The starting design was a nanobody (VHH) directed at a glyoxalase from the Rhodococcus erythropolis group. All structures and changes in binding described here were predicted, not measured.

Target sequence: MAFDISALNPKQQEVVAFWQGYNVPGEWRLGATDERGATEVFMKGDGFEWSILIEPNGEMATQERRDGGEWETGIEI

Starting nanobody: QVQLQESGGGSVQAGGSLRLSCVASGSSFRPFTMDWYRQAPGKQRELVAGISFVGTAKYGDFVKGRFTISRDNAKNTVYLQMDSLKPEDTAVYYCAALGLDENGRFSRYWGHGTQVTVSS

Numbering runs sequentially along each chain, not by an antibody scheme. In CDR1, the binder's Arg30 and Phe32 lay against a target helix bearing Phe18, Trp19 and Tyr22. CDR2 reached from that helix to the target's Glu59 and Ile77. CDR3 covered Trp19, Tyr22 and neighbouring target strands, including Trp50, Glu64 and Ile75. This design was the first incumbent, the best so far.

## Variant 1: CDR3

At first pass, Leu98Ile + Leu100Asn seemed to hurt predicted binding badly. The binder's Leu98 had touched target Ile75, while its Leu100 nestled against target Trp19, Tyr22 and Trp50. No reliable pose emerged. Polar asparagine probably suited that aromatic patch poorly, though either swap could have been responsible.

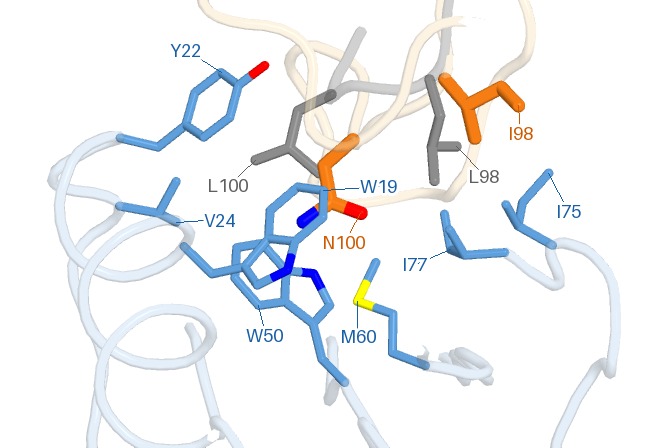
Leu98Ile + Leu100Asn overlaid on the incumbent's pose near Trp19, Trp50 and Ile75, with old side chains gray, new ones orange and target residues blue. Only one of the repeated predictions is pictured each time, with dashes for its possible hydrogen bonds; some don't hold up in repeat predictions, and the text doesn't count them.

## Variant 2: CDR3

With Leu98Gly + Arg105Ile present, the binder's modelled hold loosened sharply. Glycine removed the side chain that met target Ile75, and isoleucine could not replace arginine's salt bridge to target Glu64. Without a dependable pose, the cause remained uncertain.

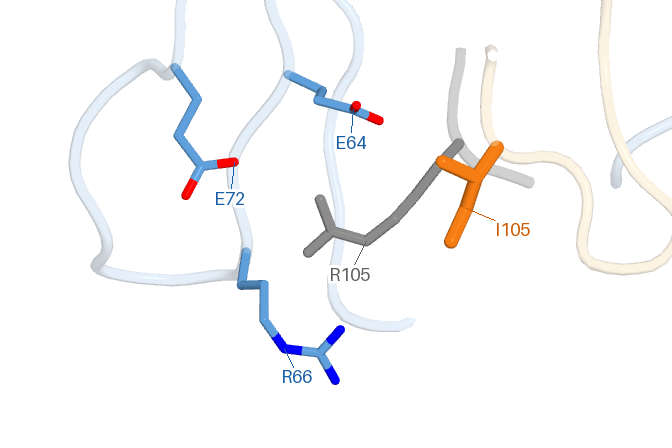
Arg105Ile overlaid on the incumbent's pose near target Glu64 and Arg66.

## Variant 3: CDR1 and CDR3

Introducing Arg30Leu + Gly99Ser greatly lowered predicted affinity, and the binder could not be placed confidently. Its Arg30 had hydrogen-bonded to the backbone of target Phe18, which a leucine side chain cannot do. Its Gly99 had only grazed the target, but serine may have constrained the loop.

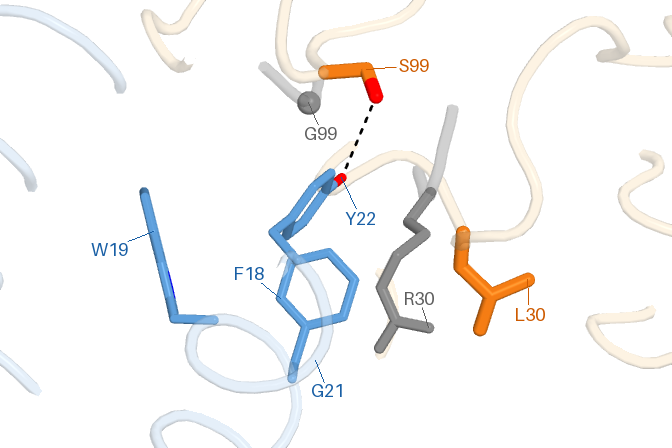
Arg30Leu + Gly99Ser beside target Phe18, Trp19 and Tyr22.

## Variant 4: CDR1 and CDR3

Phe32Tyr + Arg105Gln left a much weaker predicted binder, with no trustworthy pose. The binder's Phe32 had sat among target Val15, Phe18, Trp19, Met60 and Ile77, greasy surroundings that might penalize a hydroxyl. Glutamine also lacked the charge to pair with target Glu64.

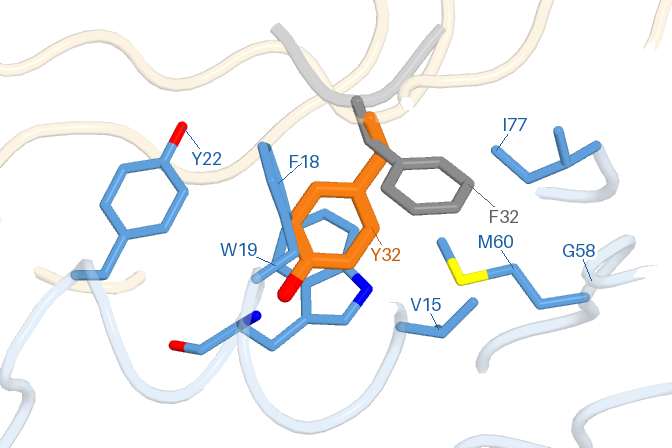
Phe32Tyr overlaid on the incumbent's pose among target Phe18, Trp19 and Met60.

## Variant 5: CDR1 and CDR3

For Phe29Lys + Leu98Ile, the computed consequence was a large loss. The binder's Phe29 had merely brushed target Tyr22, and isoleucine kept position 98 hydrophobic, so the old contacts explained little and no new ones could be trusted. Both variants containing Leu98Ile had now fared badly, hinting that branching near the backbone was unwelcome.

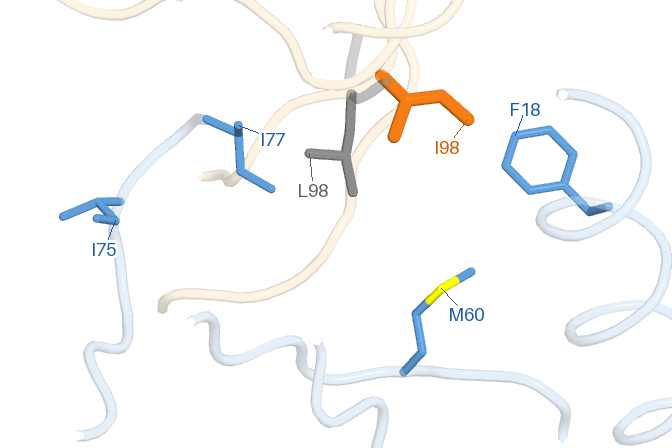
Leu98Ile near target Met60, Ile75 and Ile77.

## Variant 6: CDR1 and CDR3

Phe32Ala + Phe106Leu appeared to help predicted binding greatly. Alanine kept only target Phe18 and Trp19 as partners. Leucine touched target Gly74 and Ile75, giving up phenylalanine's wider reach to Trp19, Trp50 and Glu64, among others.

The binder's Phe53 picked up target Val15 and Met60, formerly partners of position 32, and its Thr33 shifted from target Ile77 to Ile75. Its Thr56 lost a hydrogen bond and its Arg105 the salt bridge. Removing bulk may have let the loops settle better, though neither swap could be credited alone. This became the incumbent.

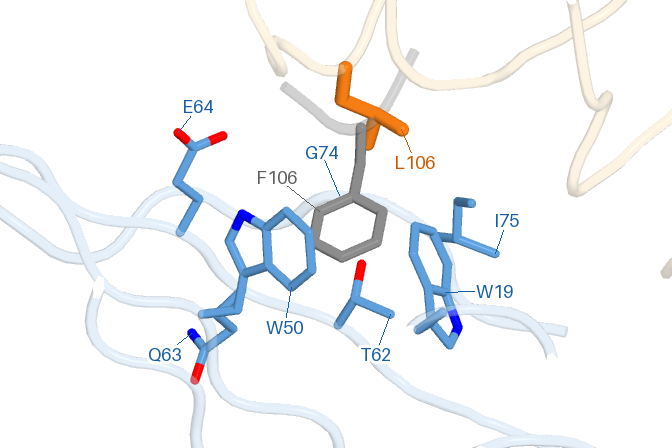
Phe106Leu near target Trp19, Trp50, Gly74 and Ile75.

## Variant 7: CDR2

Once Thr56Ile was present, the predicted hold tightened. Isoleucine kept threonine's contacts with target Glu59 and Ile77 and added Asn57, while the binder's Arg105 regained its salt bridge. With threonine's hydrogen bond already gone, trading its hydroxyl for more hydrocarbon probably improved packing at little cost. The swap was carried forward.

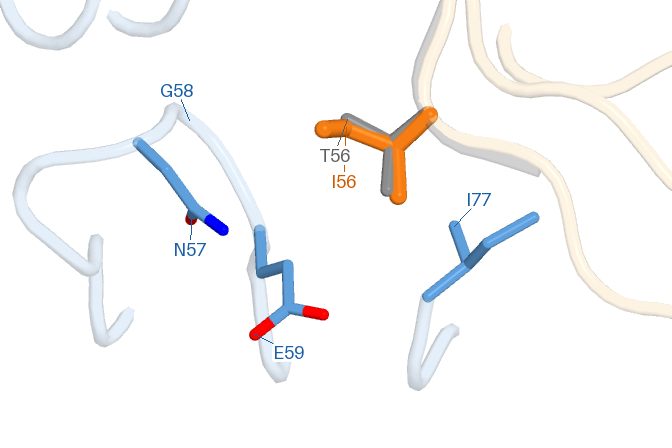
Thr56Ile beside target Asn57, Glu59 and Ile77.

## Variant 8: CDR3

Introducing Gly99Ser + Gly104Glu cut expected affinity steeply and left the pose unresolved. Both binder glycines had made only glancing contact. Serine may have strained the loop, or glutamate's charge may have sat poorly beside target Val24 and Trp50.

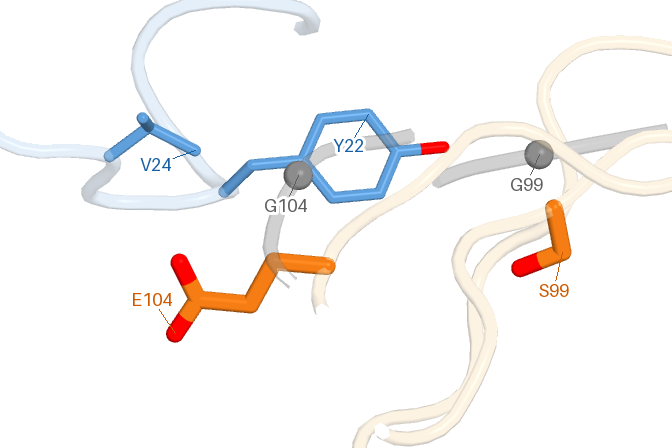
Gly99Ser + Gly104Glu overlaid on the incumbent's pose near target Tyr22 and Val24.

## Variant 9: CDR1 and CDR3

Thr33Ile + Leu106Tyr produced a far weaker binder in the prediction. Both original residues had leaned on target Ile75, and enlarging them together may have crowded it, but there was no convincing pose to confirm this.

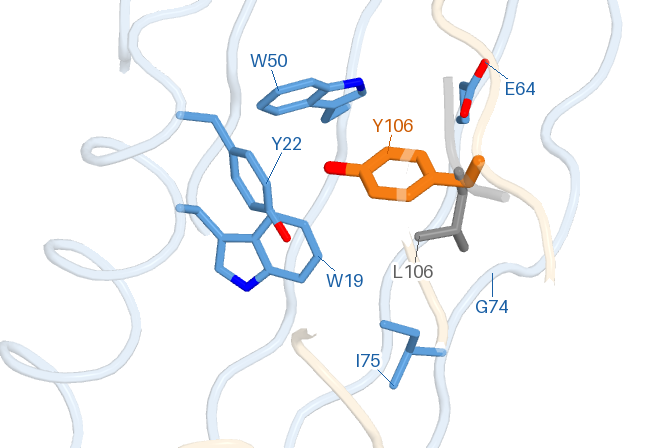
Leu106Tyr overlaid on the incumbent's pose near target Trp19, Trp50 and Ile75.

## Variant 10: CDR1 and CDR3

Arg30Ile + Leu106Trp brought a heavy predicted loss, with the placement uncertain. Isoleucine's side chain could not hydrogen-bond to target Phe18, and tryptophan put a large ring where leucine had met target Gly74 and Ile75. Either could have mattered.

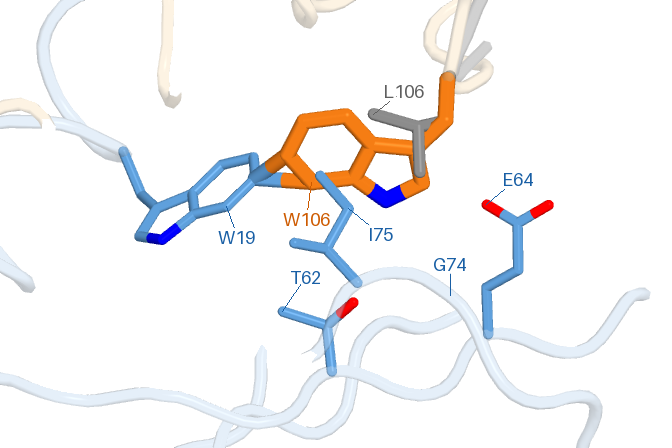
Leu106Trp near target Trp19, Gly74 and Ile75.

## Variant 11: CDR1

On its own, Arg30Ile seemed to damage predicted binding severely. Isoleucine still touched target Phe18 and kept a backbone hydrogen bond to Tyr22, but lost arginine's bond to the Phe18 backbone and its packing on Gly21 and Tyr22. The binder's Leu100 also lost its backbone bond to target Tyr22, although its Leu106 gained Trp19. Arginine's length and polar tip both appeared useful against this helix.

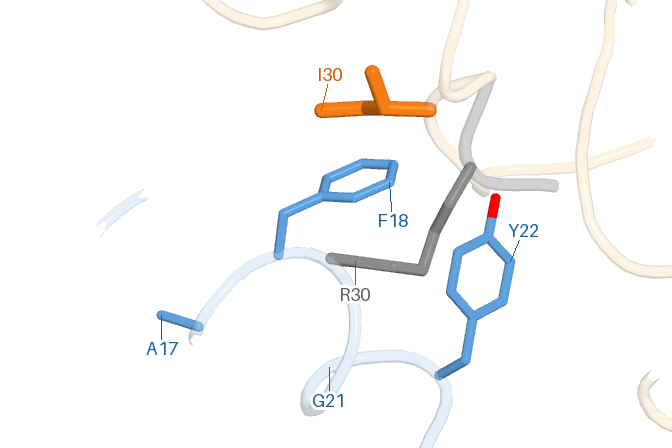
Arg30Ile beside target Phe18, Gly21 and Tyr22.

## Variant 12: CDR2

With Ser52Thr + Val54Leu, the computed hold slackened considerably. Threonine touched target Ile77 as serine had, while leucine kept target Glu14 but lost Lys11. The binder's Leu106 gained target Trp19. These modest changes did not explain so large a drop.

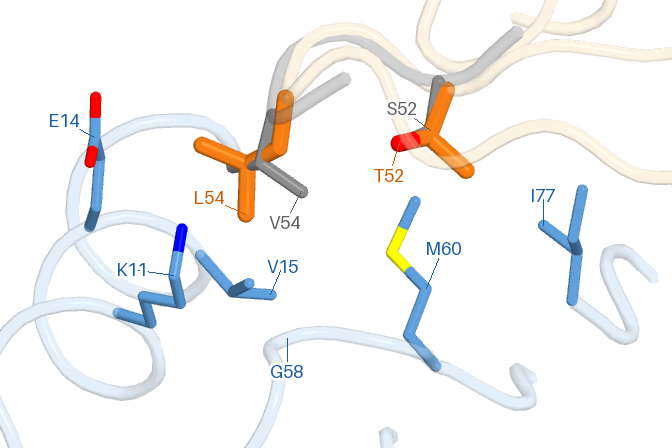
Ser52Thr + Val54Leu near target Lys11, Glu14 and Ile77.

## Variant 13: CDR2 and CDR3

Introducing Val54Leu + Gly104Tyr kept predicted affinity about the same. Leucine exchanged target Lys11 for Gly58, and tyrosine reached target Val24, Pro25 and Phe48. The binder's Leu106 gained target Trp19, but its Ser52 left Ile77 and its Leu100 lost the bond to Tyr22. Gains and losses may have cancelled, and the incumbent stayed.

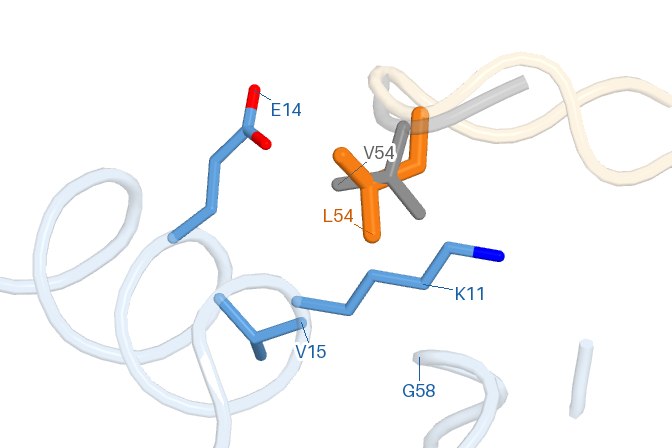
Val54Leu near target Lys11, Glu14 and Gly58.

## Variant 14: CDR2 and CDR3

Phe53Trp + Leu106Phe left the binder much weaker by prediction. Tryptophan kept target Phe18 but lost Val15 and Met60. The restored phenylalanine met target Trp19, Trp50, Thr62 and Glu64 instead of Gly74 and Ile75. The binder's Thr33 slid back to target Ile77, which its Ile56 no longer touched. The larger rings seemed to undo the arrangement reached in variant 6.

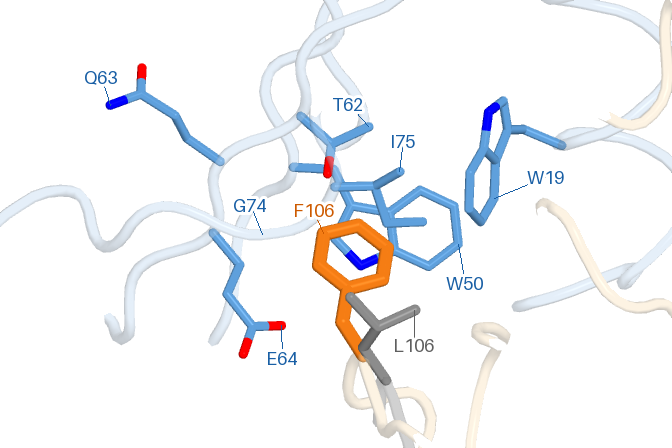
Leu106Phe among target Trp19, Trp50, Glu64 and Ile75.

## Variant 15: CDR2

The predicted consequence of Ile56Tyr was a large loss. Isoleucine had fitted against target Asn57, Glu59 and Ile77, whereas tyrosine gave no credible pose. Its long, rigid side chain was probably too big for a site that had accepted threonine and isoleucine.

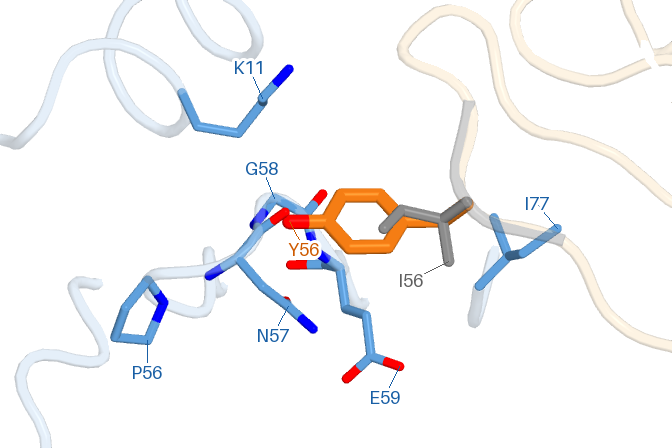
Ile56Tyr overlaid on the incumbent's pose near target Asn57, Glu59 and Ile77.

## Variant 16: CDR1 and CDR3

Arg30Asn + Leu100Phe looked very harmful to predicted binding, and the pose was unreliable. Asparagine, though polar, probably lacked arginine's reach along the target helix. Phenylalanine may have fitted less well than leucine among target Trp19, Tyr22 and Trp50.

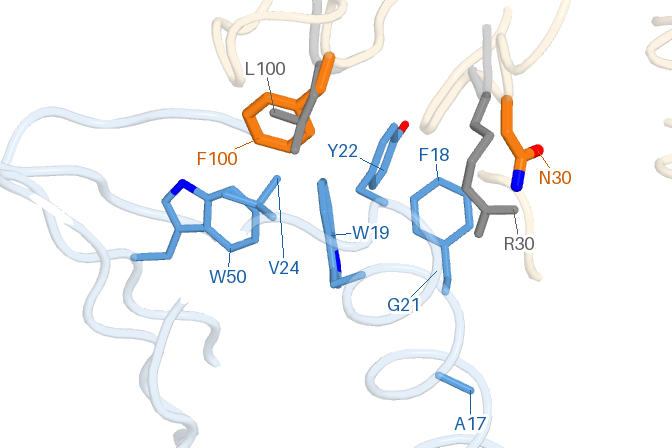
Arg30Asn + Leu100Phe near target Phe18, Tyr22 and Trp50.

## Variant 17: CDR3

With Leu98Met + Gly104Val in place, the modelled hold tightened. Flexible methionine kept leucine's contact with target Ile75. Valine rested on target Val24 and Phe48, where glycine had offered little, and its backbone hydrogen-bonded to target Arg66. The binder's Val54 gained target Val15, while its Arg105 again lost the salt bridge. Covering the hydrophobic patch plausibly helped, but the swaps were not separated. Both were kept.

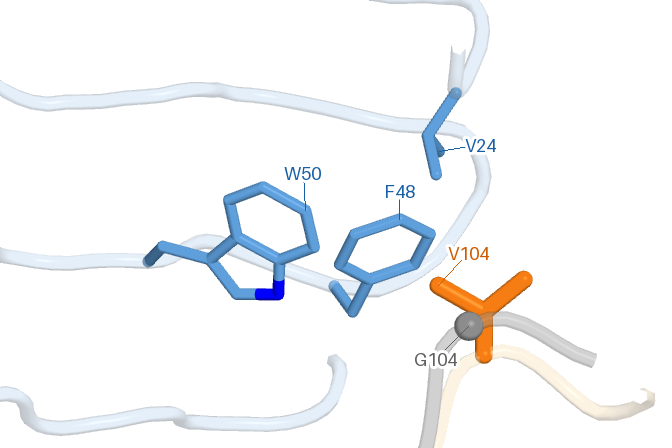
Gly104Val beside target Val24, Phe48 and Trp50.

## The final design and the target's preferences

The best design combined Phe32Ala + Thr56Ile + Leu98Met + Gly104Val + Phe106Leu. It was predicted to bind far better than the start, with a confidently modelled interface.

Final nanobody: QVQLQESGGGSVQAGGSLRLSCVASGSSFRPATMDWYRQAPGKQRELVAGISFVGIAKYGDFVKGRFTISRDNAKNTVYLQMDSLKPEDTAVYYCAAMGLDENVRLSRYWGHGTQVTVSS

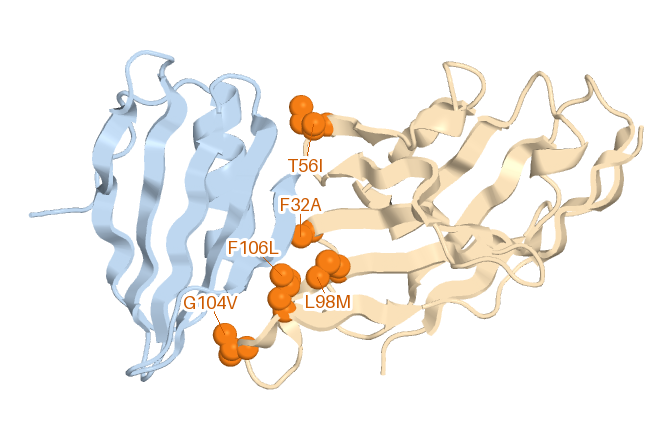
The final complex, with the target pale blue, the binder pale orange and side chains that differ from the start shown as orange spheres.

Against the target helix, the predictions favored the binder's long, hydrogen-bonding Arg30, together with a small Ala32 and an aromatic Phe53 covering target Val15, Phe18 and Met60. Elsewhere they favored moderately sized hydrophobic binder side chains: Ile56 on target Glu59 and Ile77, Met98 and Leu106 on Ile75, Leu100 on Tyr22 and Trp50, and Val104 on Val24 and Phe48. The salt bridge to target Glu64 appeared dispensable, although both variants replacing the binder's Arg105 fared badly.

In the binder, the predictions argued most directly against isoleucine at 30 and tyrosine at 56. Paired swaps also cast doubt on other replacements at 30, isoleucine or glycine at 98, serine at 99, replacing Leu100, and aromatic rings at 106. Overall, they favored a close fit over added bulk.